Mutating a minibinder against a Fusobacteriaceae glutaredoxin

The target was a glutaredoxin from Fusobacteriaceae, possibly one domain of a longer protein. The site covered a helix and nearby loops, where methionines and isoleucines lay among lysines.

Target sequence: MIQIYGKENCSNCKILKNILDDRNIPYDYIEDIKTLMIIGSKEKIMSAPIISYNSNFYSMTKFLEVINL

Starting minibinder, 78 residues: NIMKRLIKILDRELELIPELPEYAEWYDFALTLKEMLEAEEKGGAKKVKFSKEELEIIANGNQKFLNELEEKYKEKNQ

This is the structural model for those sequences.
Amino acid sequence: MIQIYGKENCSNCKILKNILDDRNIPYDYIEDIKTLMIIGSKEKIMSAPIISYNSNFYSMTKFLEVINL
Amino acid sequence: NIMKRLIKILDRELELIPELPEYAEWYDFALTLKEMLEAEEKGGAKKVKFSKEELEIIANGNQKFLNELEEKYKEKNQ
Repeated sequence: MIQIYGKENCSNCKILKNILDDRNIPYDYIEDIKTLMIIGSKEKIMSAPIISYNSNFYSMTKFLEVINL
Repeated sequence: NIMKRLIKILDRELELIPELPEYAEWYDFALTLKEMLEAEEKGGAKKVKFSKEELEIIANGNQKFLNELEEKYKEKNQ
């Protein structure tokens, strides 16, 4: 299960969703600024989006690397 | 006051991030968080509110991030 934590007016969030949509890869998109800030601070991923995949959290760059995109 | 401490941490992050290009995309995160905390401190009706426990988590994480920024900044300016 891929869960994307995003925020309003987030260019990278839109880019990631487009990448996954184009490849028919399913995901949940969760737009909750409070949750984003808590996870980001705790996991030291100080950017948006933050992706939960395989029981880990990733920045966009690391996530794309993990799924070979 | 944990709110004031966290805002001071974020202010320092916002000073250092522009000096460290590898962290450039982290600026928006820090600025957004600071703005949320300032809005909550002023007490408006539609503010996102953090519990004390949540603020401690956020402050601890941002203190660790600030420590990393300070280290990188010092390395750059040796």

All structures and binding effects here were computed, not measured.

The binder's second helix lay against target I33, M37, G40, M46 and S47, with a salt bridge to K7. The following loop met target K34 and I38, and the third helix ran along the target from K34 to M46. Each variant was made from the best design so far, the working design, and compared with it.

F50E, in the binder's loop, was predicted to make it far less sticky toward the target. The phenylalanine had rested against target K34 and I38, and with glutamate there was no reliable bound arrangement. A nearby lysine apparently could not compensate for replacing a broad nonpolar ring with a charge.

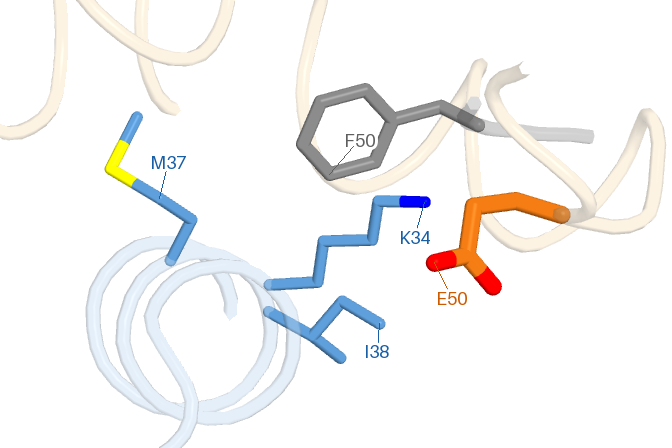
F50E is shown with the old side chain in gray, the new one in orange, and target K34, M37 and I38 in blue. Throughout, dashed lines are the polar contacts of just the one model drawn; the text counts only contacts that most of the models share.

For W26L, in the second helix, predicted binding was about unchanged, and the working design kept its tryptophan. Leucine still leaned on target M46, although binder E25 lost touch with target S47. A smaller hydrophobic side chain seemed sufficient here.

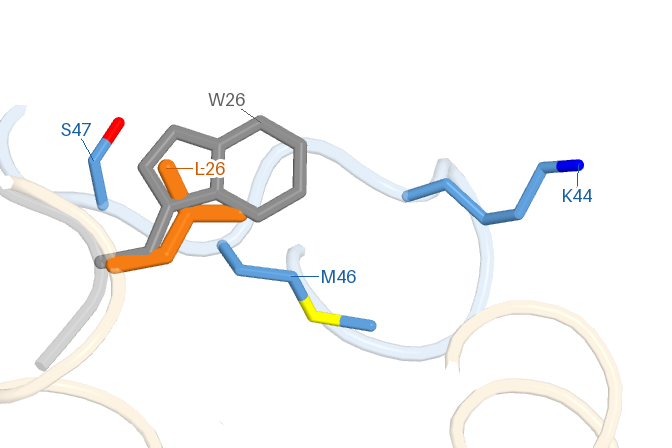
W26L is shown beside target K44, M46 and S47.

The binder bearing F50W was expected to engage the target less tightly than the working design. Tryptophan met target K34 and I38 just as phenylalanine had, so the contacts did not explain the loss. The larger ring may have fitted less comfortably between the loop and the target helix.

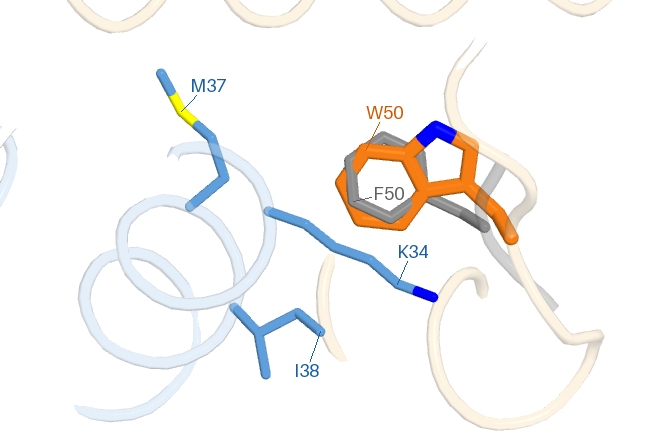
F50W is shown beside target K34, M37 and I38.

In short, the prediction for E54L, in the third helix, was much worse. Glutamate had formed a salt bridge with target K34 while lying against I38, and the leucine variant could not be placed on the target with confidence. Leucine can offer packing but cannot pair with a lysine, which suggested that the charge mattered.

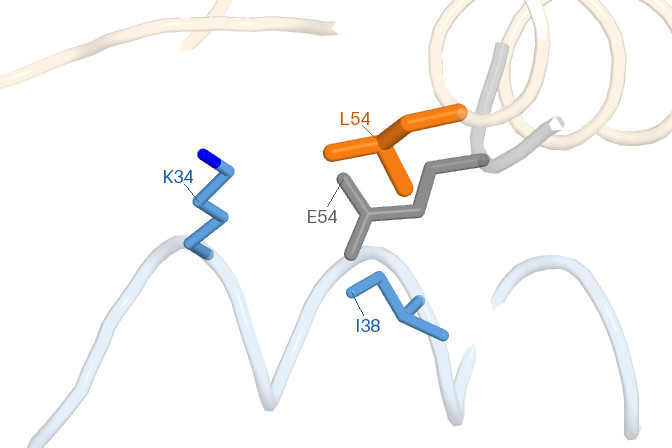
E54L is shown beside target K34 and I38.

The F29Q variant looked like a worse binder in the models. From the second helix, phenylalanine had covered target M37, G40, M46 and S47. Glutamine instead touched target K7 and hydrogen-bonded to the backbone of target A48, while binder T32, M36 and F50 lost contact with target I33, M37 and I38, respectively. The new polar bond was probably a poor trade for that packing.

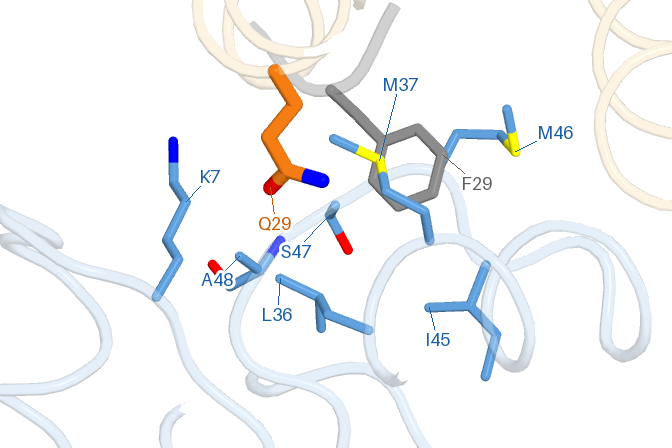
F29Q is shown with target residues including K7, M37, M46, S47 and A48.

My read on N62T, in the third helix, was no real difference in predicted affinity, and it was not kept. Asparagine had hydrogen-bonded to target S41, whereas threonine found no lasting partner. Binder E25 and I58 also parted from target S47 and S41, and binder E68 lost its salt bridge to target K44. Why these losses cost so little was unclear.

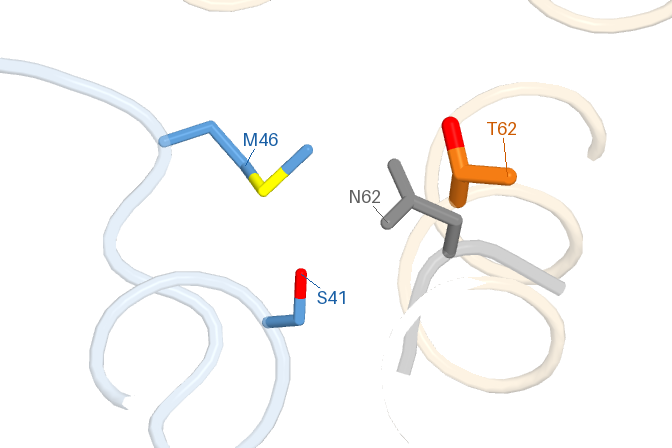
N62T is shown beside target S41 and M46.

E40Q, in the second helix, made the modelled binder stickier, and this became the working design. Neither side chain held a steady contact with the target, but binder F50 now reached target M37 as well. Removing the charge may have let the nearby loop settle differently, though that was only an inference.

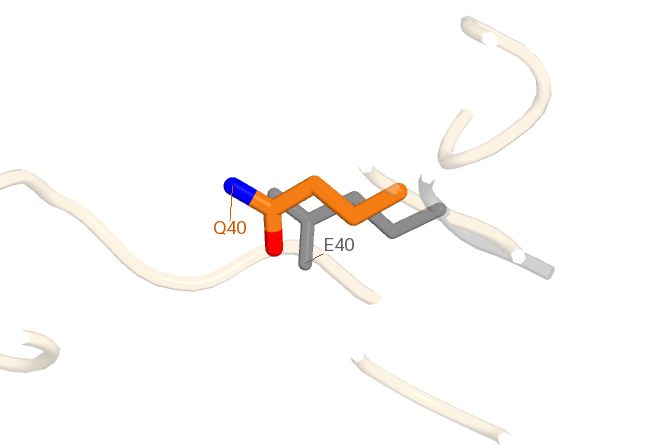
E40Q is shown with no target residue close enough to draw.

With F29Y, computed binding weakened relative to the new working design. Tyrosine kept the packing against target M37, G40, M46 and S47 and hydrogen-bonded to the backbone of L36, M37 and S41, but gave up the packing that phenylalanine now made with target L36. Burying a hydroxyl means stripping away its water, and the new bonds may not have repaid that cost.

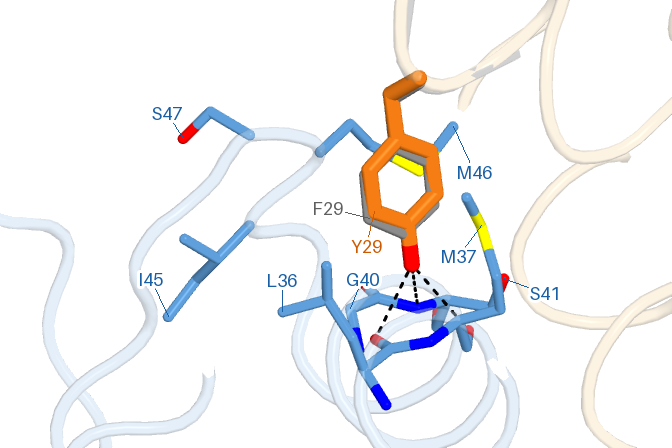
F29Y is shown with target residues including L36, M37, G40, S41 and M46.

The binder carrying L33W, in the second helix, was predicted to hold the target far less tightly. Leucine had sat against target M37, and tryptophan reached M46 too. However, binder F29, T32 and I58 came away from target G40, M37 and S41, respectively, and binder K64 ended up near the similarly charged target K44. The bulky ring seemed to wedge its neighbours out of place.

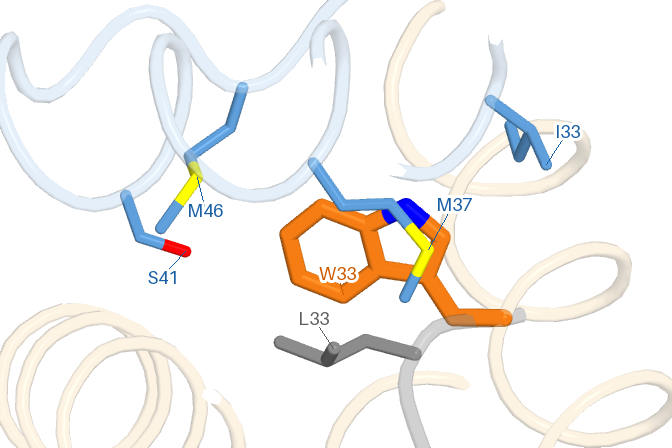
L33W is shown beside target I33, M37, S41 and M46.

In a word, the prediction for D28Y was worse. This second-helix aspartate had made a salt bridge with target K7, and tyrosine made no persistent contact in its place. Loss of the charge pair was the simplest explanation.

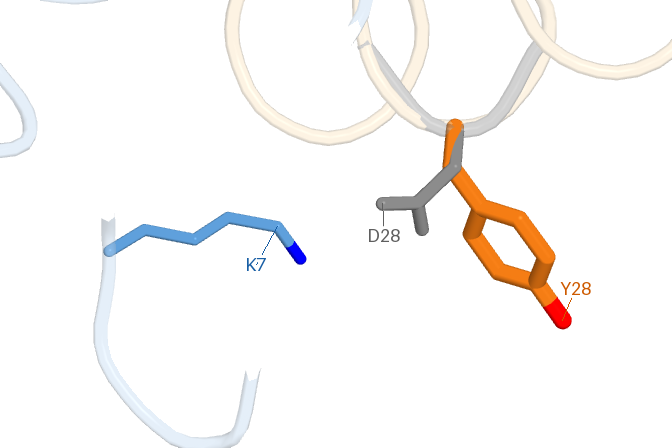
D28Y is shown beside target K7.

The F50P variant was modelled as a far poorer binder. Where phenylalanine had spanned target K34, M37 and I38, proline touched only K34. The backbone hydrogen bond between binder K49 and target K34 disappeared, as did the contact of binder F29 with target L36. Proline restricts the backbone, so it probably distorted the loop besides covering less of the target.

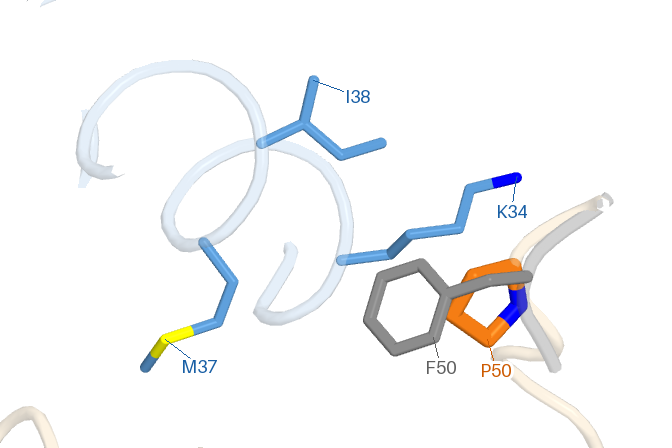
F50P is shown beside target K34, M37 and I38.

I read F50V as a loss in predicted affinity. Valine only grazed target K34 and reached neither M37 nor I38. Binder E54 gained packing against target K34, but binder F29 left target G40, binder I58 and N62 left target S41, and binder K64 approached target K44. Being hydrophobic was apparently not enough at this position without the reach of phenylalanine.

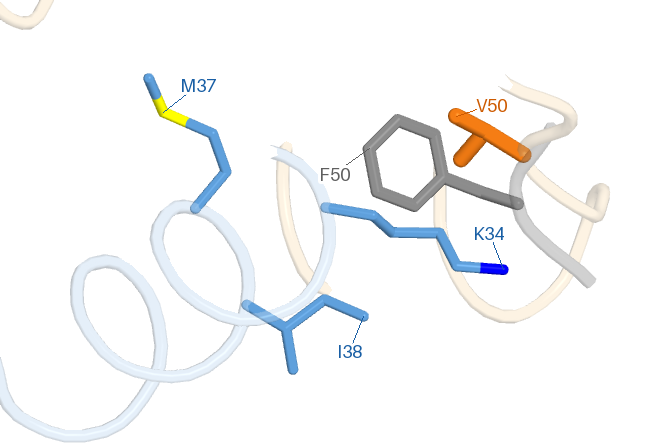
F50V is shown beside target K34, M37 and I38.

N62Q was predicted to make the binder stickier, and it joined E40Q in the working design. Glutamine preserved the hydrogen bond to target S41 and added packing against M46. Its extra methylene plausibly let it lie against the methionine while the amide still served the serine.

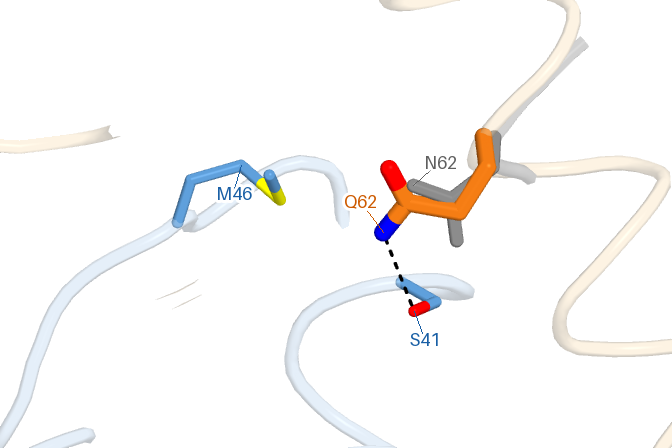
N62Q is shown beside target S41 and M46.

For T32F, in the second helix, the computed verdict was weaker binding. Phenylalanine contacted target I33 and M37 as threonine had, but the salt bridge from binder D28 to target K7 was lost. The ring gained no new partner and may have crowded that charge pair, consistent with the result for D28Y.

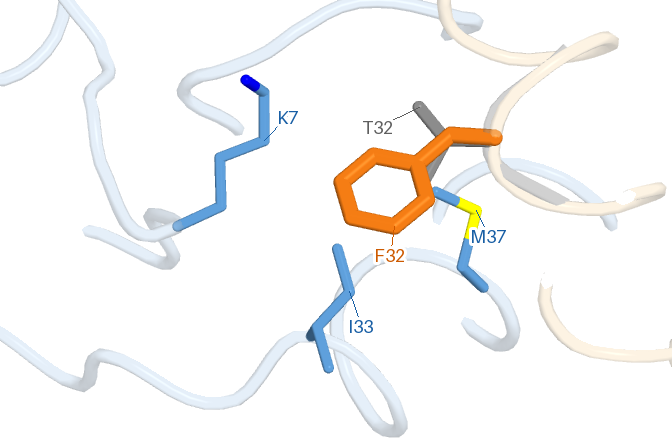
T32F is shown beside target K7, I33 and M37.

The binder bearing F29K was expected to engage the target much less tightly. Lysine still lay along target M37, M46 and S47 but missed G40, and binder T32, Q62 and F65 lost their packing against target I33, M46 and S41, respectively. Together with the glutamine and tyrosine variants, this suggested that the patch preferred a wholly nonpolar ring and tolerated a charge least of all.

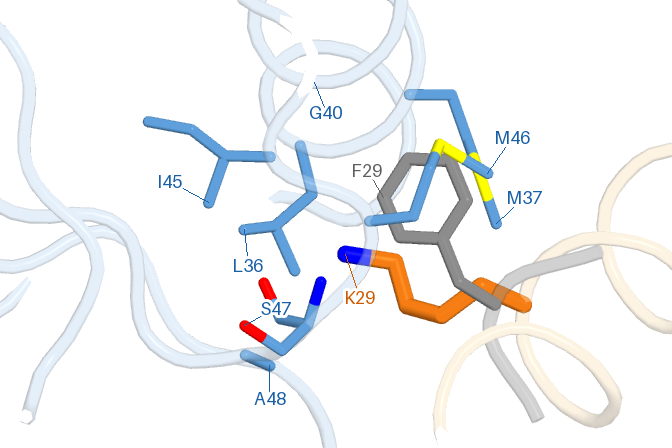
F29K is shown with target residues including M37, G40, M46 and S47.

I would sum up the prediction for I58F, in the third helix, as far worse. Phenylalanine retained isoleucine's contacts with target I38 and S41 and added M37, but binder F50 lost both M37 and I38. The two rings appeared to compete for the same surface, with the newcomer displacing the one in the loop.

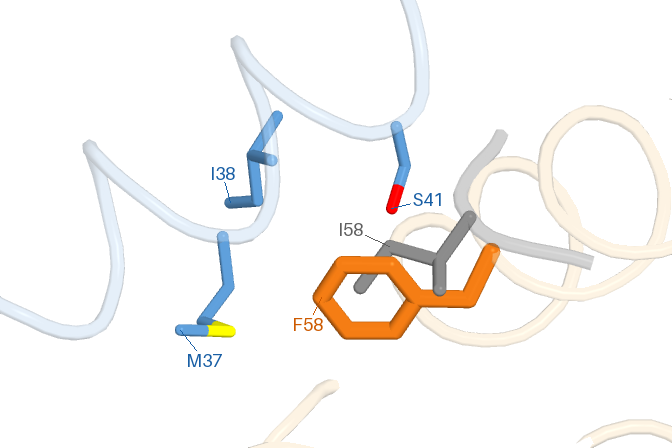
I58F is shown beside target M37, I38 and S41.

The F65M variant looked like a better binder in the models and became the working design. At this third-helix position, methionine touched target S41, K44 and M46, just as phenylalanine had, so the contacts alone did not account for the gain. A flexible chain may have followed the target's surface more easily than a rigid ring.

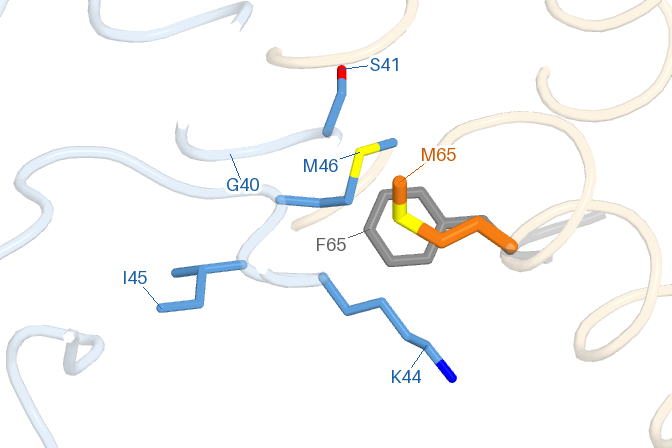
F65M is shown with target residues including S41, K44 and M46.

My read on I57E, also in the third helix, was that predicted affinity hardly moved, and isoleucine stayed. Glutamate kept the packing against target K42 and added a salt bridge to it. Water competes well for surface charges, which may be why the pairing brought no clear benefit.

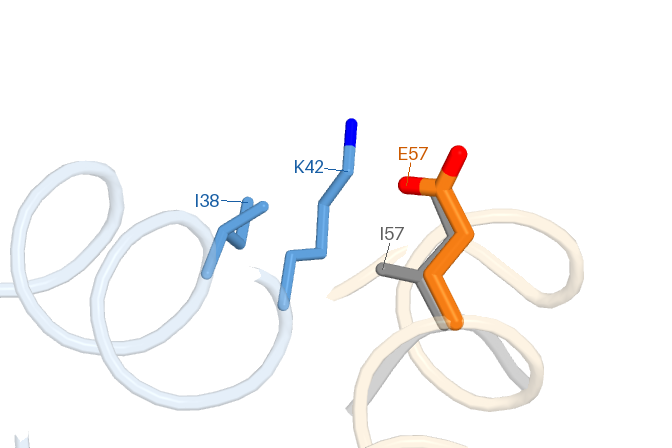
I57E is shown beside target I38 and K42.

The best design overall carried E40Q, N62Q and F65M. It was predicted to bind far better than the start, with a confidently modelled interface.

Final sequence: NIMKRLIKILDRELELIPELPEYAEWYDFALTLKEMLEAQEKGGAKKVKFSKEELEIIANGQQKMLNELEEKYKEKNQ

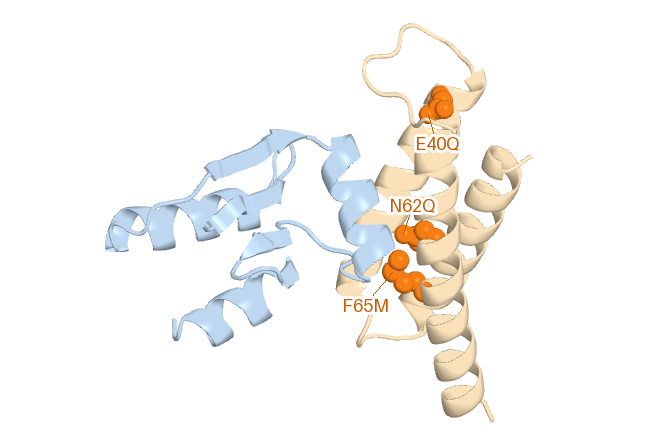
The final complex is shown with the target in pale blue, the binder in pale orange, and the side chains changed by E40Q, N62Q and F65M as orange spheres.

The predictions favored a closely fitted nonpolar core over target M37, I38, G40 and M46, carried by binder F29 and F50 and flanked by the medium-sized L33 and I58. Around it they favored acidic side chains at binder positions 28 and 54, facing target K7 and K34, and a loop able to keep its backbone hydrogen bond to K34. Elsewhere on the binder they preferred glutamine at 62 to span target S41 and M46, flexible methionine at 65, and neutral glutamine at 40, away from direct contact. Positions 26 and 57 were more forgiving of the replacements tried. The changes to avoid were polar or charged groups at 29, departures from phenylalanine at 50, loss of the acids at 28 and 54, and aromatic bulk at 32, 33 or 58, where a larger side chain came at the expense of other contacts.